Mutating a minibinder against a STAS domain protein

The target is a STAS domain-containing protein from Alteromonadaceae.

Target sequence: MSALRLESTATGEFCLCGDFTRDNLTQVEDSQAQFWQQDRLKLNLAEVSRADMAGLAWLIDLVSQARHKSVSLQLENVPETLLKLAKISDVQELLPLQ

Starting minibinder sequence: SNEEEEAEFYKLIAEAIYNVLKRFKELKKEGIDEEEREAYIELIAGLLKILRRLAKELSEGEGEKLMKKIAERLKEAFKEAEEEQ

Folding the sequences together gives this model.
């Protein structure tokens, strides 16, 4: 059973679901290729249960890749745990939080 | 331009690494616990990995120039930490 999964909910829209933590990140790496097949990407985080600093770094890396590929990335329902991690690390400005 | 935007984001990542390292050093003075220490190291390592990839994607001279600036800042921060013992 995957502790972290990526589900397509519509064209260019995905849900990241489960434990968004270091040990689980490899479970969604193959799915990332789907992100880059459209001009706009929405990633819904409402179903993220837990998150850590590795998850935060993964998300910042996703922002970097989107910028490189000229894909407009939108994050939806960013969980409070990720917001707190970004605040205490002073990296909030790296995320597209609106 | 795409290269100009990537260079801008590269600078933001570099500034974030510096700020995270600075905060990490302050927390060490205040008595950071082991779980917090490992979390900050993991974040710094992740940001450095992103930075190295971005440097390879920039034009040849631009990425190297920025990496040299970051290395110098890190070296200075490390030197300051040693002197403040």
């Amino acid at each position: 059973m995957s502790a972290l999964r990526l589900e397509s909910t519509a064209t260019g829209e995905f849900c990241l679901c489960g434990d968004f933590t270091r040990d689980n990140l490899t479970q969604v790496e193959d799915s990332q290729a789907q992100f880059w097949q459209q001009d706009r990407l929405k990633l819904n985080l409402a179903e993220v249960s837990r998150a850590d600093m590795a998850g935060l770094a993964w998300l910042i890396d996703l922002v970097s890749q989107a910028r490189h590929k000229s894909v407009s990335l939108q994050l939806e329902n960013v969980p409070e745990t990720l917001l707190k991690l970004a605040k205490i690390s002073d990296v909030q400005e790296l995320l597209p939080l609106q | 331009s795409n290269e100009e935007e990537e260079a801008e984001f590269y600078k933001l990542i570099a500034e974030a690494i510096y700020n995270v390292l600075k905060r990490f050093k302050e927390l060490k003075k205040e008595g950071i616990d082991e779980e917090e220490r490992e979390a900050y190291i993991e974040l710094i390592a992740g940001l450095l990995k992103i930075l190295r990839r971005l440097a390879k994607e920039l034009s040849e001279g631009e990425g190297e120039k920025l990496m040299k600036k970051i290395a110098e800042r890190l070296k200075e921060a490390f030197k300051e930490a040693e002197e403040e013992q």

All structures and binding outcomes here are computational estimates, and none has been measured.

The first candidate carries Leu43Ile in the binder's second helix, where leucine rests against the target's Met53, Leu56 and Ala57. The modelled interface deteriorates, so the starting design remains the running best. No reliable bound arrangement emerges, but since the two side chains are the same size, shape probably matters: isoleucine branches closer to the backbone.

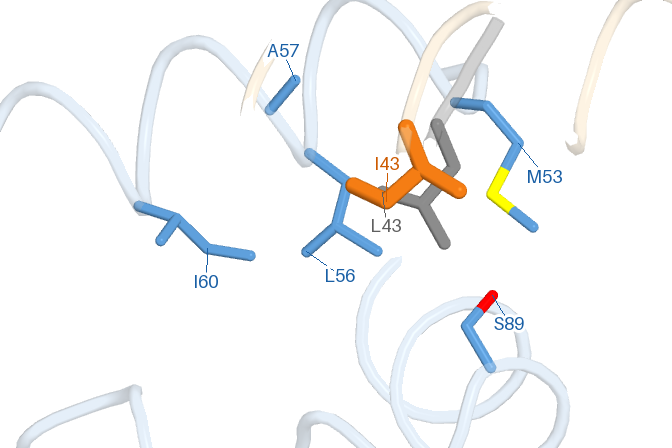
Leu43Ile, with the old side chain in gray, the new one in orange, and target Met53, Leu56, Ala57, Ile60 and Ser89 in blue. In every panel, a dashed line is a polar contact in that particular model; only those that persist from model to model count as bonds in the text.

In the first helix, Ala16Ile replaces an alanine that only grazes target Val91 and Leu94. This is predicted to weaken binding, and alanine stays. The binder cannot be placed with confidence, perhaps because there is too little room here for a branched side chain.

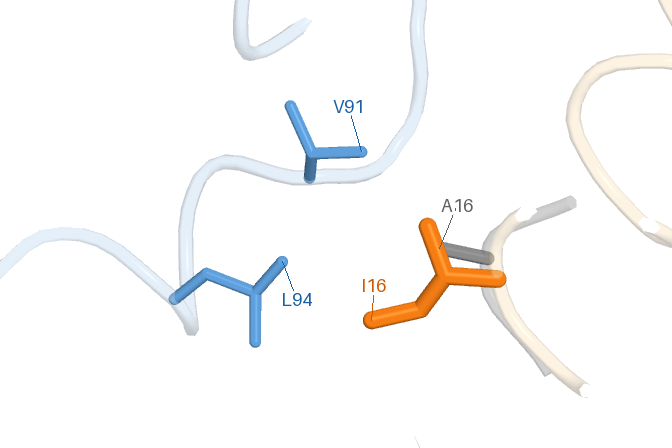
Ala16Ile beside target Val91 and Leu94.

Glu42Asp shortens a second-helix residue that lies against target Arg22 and Ala54 and forms a salt bridge with the arginine. The modelled interaction gets much stronger, and this candidate becomes the running best. Aspartate retains the salt bridge and the Ala54 contact. A shorter, less flexible side chain may fit more easily, though the contacts alone do not explain so large a gain.

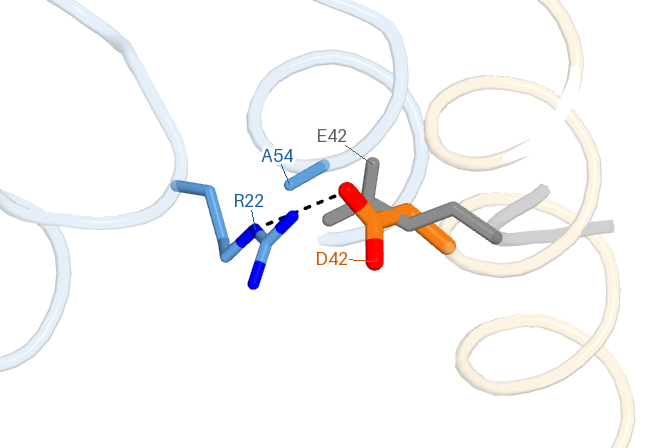
Glu42Asp with target Arg22 and Ala54.

With Asp42 in place, Phe9Ser removes a first-helix ring that leans on target Ser64 and Arg67. The modelled interface deteriorates sharply, and the mutation is dropped. Serine hardly reaches Arg67, and binder Glu57 loses its hydrogen bond to target His68, suggesting that the ring helps seat this end of the binder.

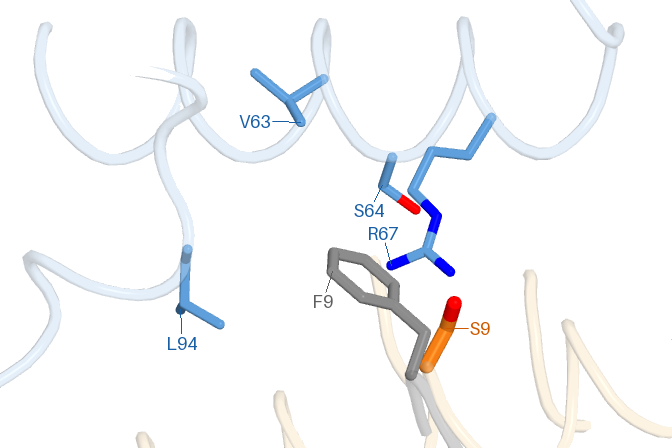
Phe9Ser facing target Val63, Ser64, Arg67 and Leu94.

The next candidate combines Tyr40Lys and Ile50Ala in the second helix. The tyrosine touches target Met53, while the isoleucine covers target Ile60 and Asp61. Together they are predicted to weaken binding greatly, and neither is kept. The model finds no convincing placement. Both mutations remove hydrophobic bulk, a plausible cause, but their effects cannot be separated.

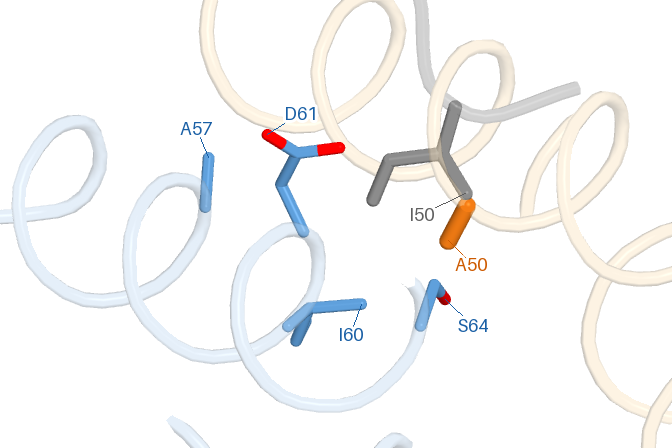
Ile50Ala with target Ala57, Ile60, Asp61 and Ser64.

Ala39Arg puts a long, positive side chain where a second-helix alanine meets target Met53. The modelled interaction gets much weaker, leaving the running best unchanged. Arginine still touches Met53, so the contacts offer no clear explanation; its bulk or charge may be awkward here.

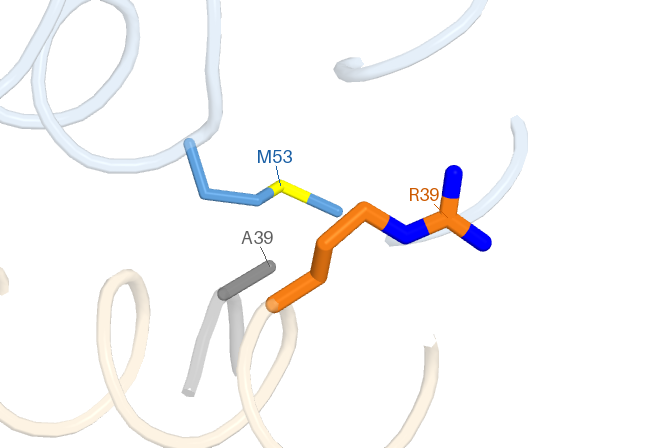
Ala39Arg next to target Met53.

Val20Lys and Arg53Tyr come together. Binder Val20, in the first helix, brushes target Ser89 and Val91, while binder Arg53, in the second, makes a salt bridge to target Asp61 and a hydrogen bond to target Ser64. The modelled interface deteriorates severely, and both are discarded. The bound geometry is uncertain. Losing the salt bridge could be responsible, as could bringing a charge near a partly nonpolar surface.

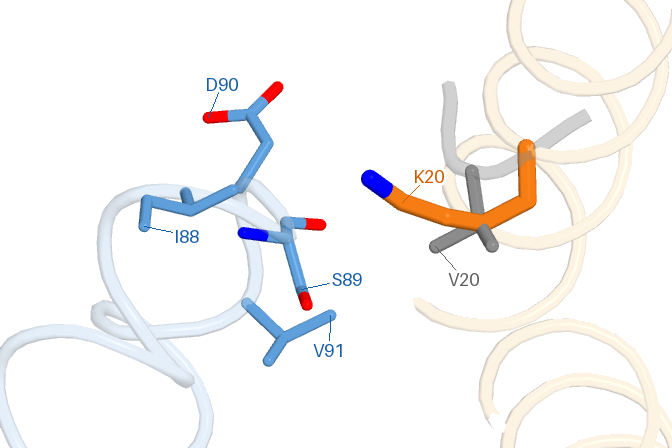
Val20Lys near target Ile88, Ser89, Asp90 and Val91.

Glu57Gln neutralizes a second-helix glutamate that rests on target His68 and hydrogen-bonds to it. The mutation is predicted to strengthen binding and joins Asp42 in the running best. Glutamine stays against His68 without the hydrogen bond, so no added contact accounts for the gain. Possibly a neutral amide costs less to shield from water than a carboxylate.

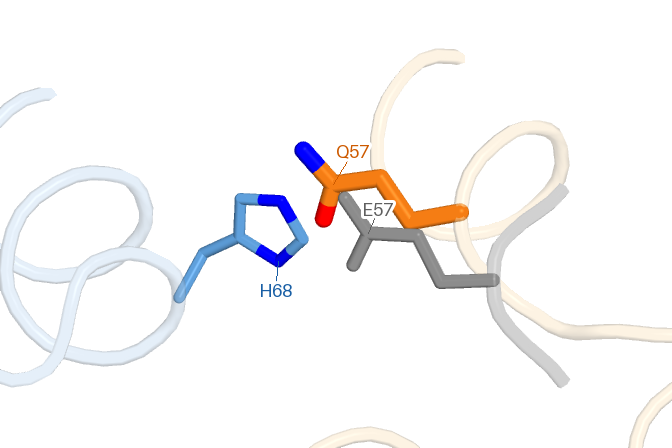
Glu57Gln alongside target His68.

Tyr40Thr exchanges the binder ring lying on target Met53 for a small, branched side chain. The modelled interaction gets weaker, so tyrosine is retained. Threonine makes no consistent contact with the target and is probably too short to reach the methionine.

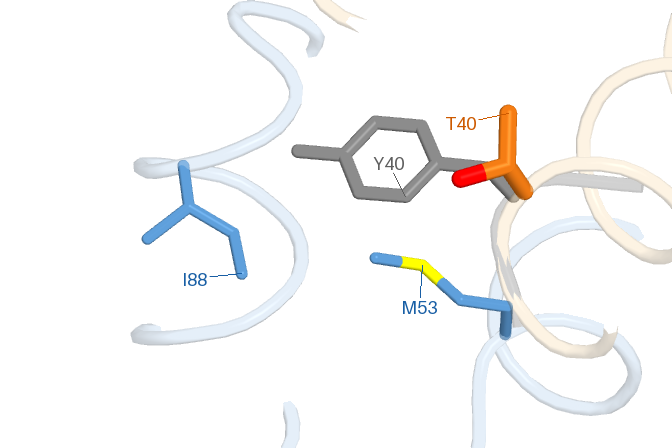
Tyr40Thr with target Met53 and Ile88.

Leu43Ile now appears in the binder carrying Asp42 and Gln57, where leucine still sits against target Met53, Leu56 and Ala57. The predicted weakening of binding is large, and leucine stays. Again there is no trustworthy bound arrangement, which suggests that the preference for leucine's shape survives the changes elsewhere.

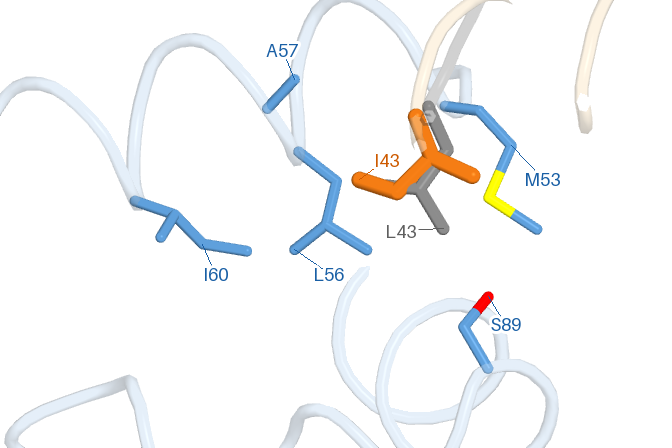
Leu43Ile among target Met53, Leu56, Ala57, Ile60 and Ser89.

Ile50Asn introduces a polar amide where the binder covers target Ile60 and Asp61. The modelled interface deteriorates markedly, and the candidate is set aside. Asparagine keeps the Asp61 contact and hydrogen-bonds to target Ser64, which binder Leu54 now also touches, but it loses Ile60. The new contacts apparently cannot replace that hydrophobic packing.

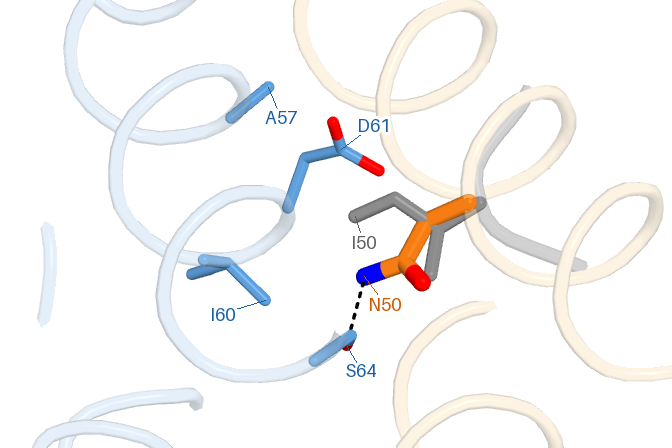
Ile50Asn opposite target Ala57, Ile60, Asp61 and Ser64.

Another candidate pairs Tyr40Phe with Leu43Ala. Both original residues touch target Met53, and the leucine also reaches target Leu56 and Ala57. The modelled interaction gets far weaker, and neither mutation is carried forward. Both new side chains still meet Met53, but alanine loses Leu56 and Ala57. Other contacts shift too: binder Ala39 moves from target Met53 to Asp52, and the hydrogen bond to target His68 passes from binder Glu6 to Gln57. The missing leucine is the likelier cause, although Tyr40Phe is not tested alone.

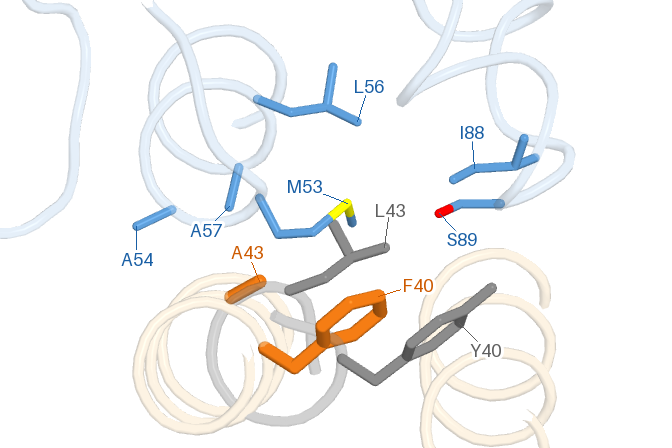
Leu43Ala and Tyr40Phe with target Met53, Ala54, Leu56, Ala57, Ile88 and Ser89.

Phe9Trp and Ala39Gln enlarge a side chain on each of the two contacting helices. The phenylalanine lies against target Ser64 and Arg67, and the alanine against target Met53. The modelled interface improves, and both enter the running best. Tryptophan keeps the old contacts, extends to target Val63 and Leu94, and hydrogen-bonds to Ser64. Glutamine touches target Asp52 and Met53 and hydrogen-bonds to the methionine's backbone, while binder Arg53 loses contact with target Gln65. Each mutation adds packing and a polar contact, so either or both could supply the gain.

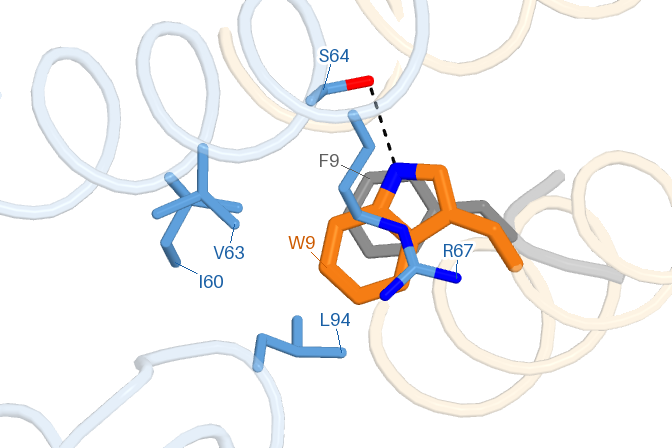
Phe9Trp with target Ile60, Val63, Ser64, Arg67 and Leu94.

Asp42Ser removes the charge from a binder residue that touches target Ala54 and Arg22 and forms a salt bridge with the latter. Predicted binding is essentially unchanged, and the running best keeps aspartate. Serine contacts only Ala54. The salt bridge therefore seems dispensable, and the earlier gain from replacing glutamate may have come mainly from shortening the side chain.

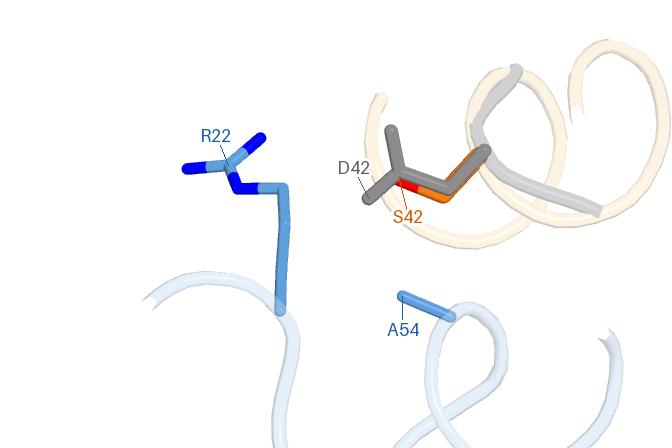
Asp42Ser beside target Arg22 and Ala54.

Gln39Tyr places a ring where the binder's glutamine meets target Asp52 and Met53 and bonds to the Met53 backbone. The modelled interaction gets weaker, so glutamine remains. Tyrosine touches Met53, as binder Asp42 now does, but the Asp52 contact and the hydrogen bond are gone, which probably explains the decline.

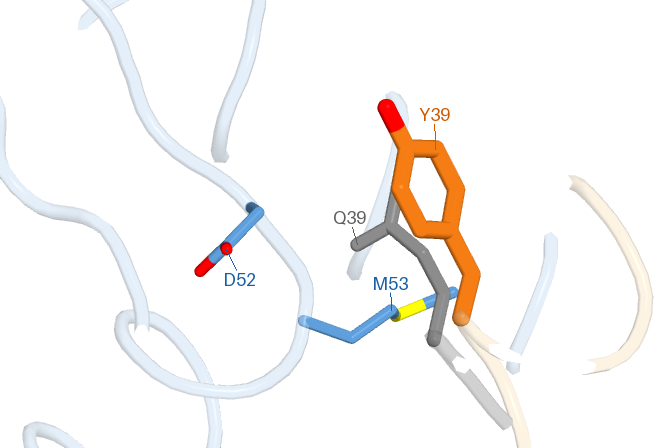
Gln39Tyr against target Asp52 and Met53.

Leu43Val and Leu54Gln change two leucines of the binder's second helix. Leu43 nestles against target Met53, Leu56 and Ala57, whereas Leu54 only skims target Ser64. The pair is predicted to weaken binding substantially and is not adopted. No dependable complex emerges. Valine is shorter than leucine and branches like isoleucine, so a poor fit at position 43 is plausible, but Leu54Gln may contribute.

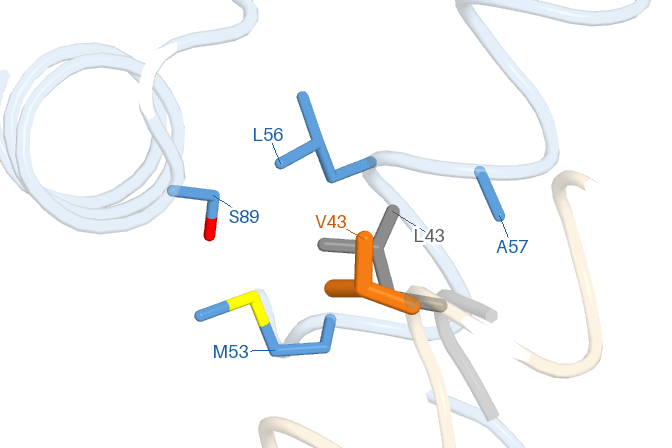
Leu43Val with target Met53, Leu56, Ala57 and Ser89.

Trp9Val replaces the binder ring that spans target Val63, Ser64, Arg67 and Leu94 and hydrogen-bonds to Ser64. The modelled interface deteriorates, and tryptophan is kept. Valine makes only glancing contact with Ser64 and Arg67. Taken with the serine result, this suggests that the position needs reach, which a small side chain lacks even when it is hydrophobic.

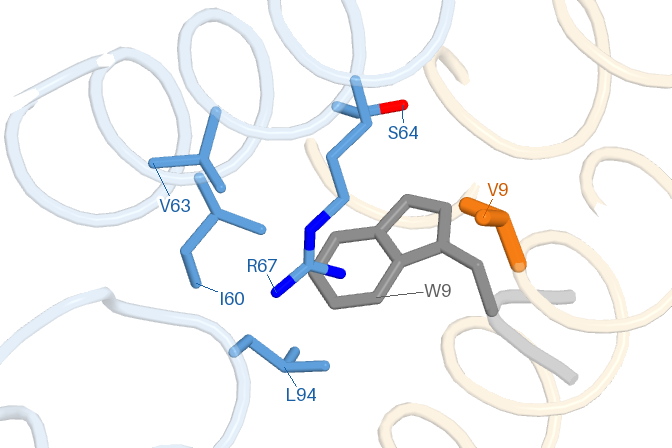
Trp9Val facing target Ile60, Val63, Ser64, Arg67 and Leu94.

The best design overall carries Phe9Trp, Ala39Gln, Glu42Asp and Glu57Gln. Its interface is modelled with confidence, and it is predicted to bind much more strongly than the starting design.

Final sequence: SNEEEEAEWYKLIAEAIYNVLKRFKELKKEGIDEEEREQYIDLIAGLLKILRRLAKQLSEGEGEKLMKKIAERLKEAFKEAEEEQ

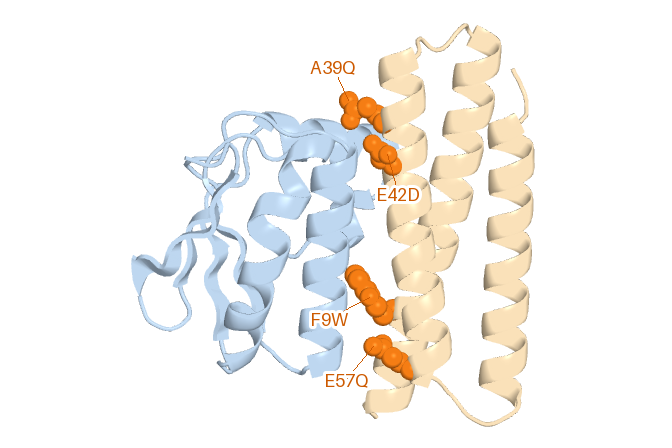
The whole final complex, with the target in pale blue, the binder in pale orange, and the side chains that differ from the start as orange spheres.

Against this target, the predictions favor a binder that covers the helical surface at Met53, Leu56, Ala57 and Ile60 with closely fitting hydrophobic side chains. On the binder, that means leucine at 43, isoleucine at 50 and a ring such as tyrosine at 40, supported by Leu47 against target Ile60. They also favor a large aromatic residue at binder position 9, where tryptophan reaches target Val63, Ser64, Arg67 and Leu94, with binder Ile13 also touching Leu94. Positions 13 and 47 are never varied, so their preferences are unknown.

Around this core, the predictions favor a short side chain at binder position 42, either aspartate or serine, and glutamine over glutamate at 57, beside target His68. Glutamine at 39 offers a hydrogen bond to the target backbone, though its advantage over alanine is seen only together with Trp9. Binder Arg53 pairs with target Asp61 and seems worth keeping, on the limited evidence of a double mutation. The predictions argue against shrinking or reshaping binder Leu43, small side chains at 9 or 40, asparagine at 50, isoleucine at 16, and arginine or tyrosine at 39.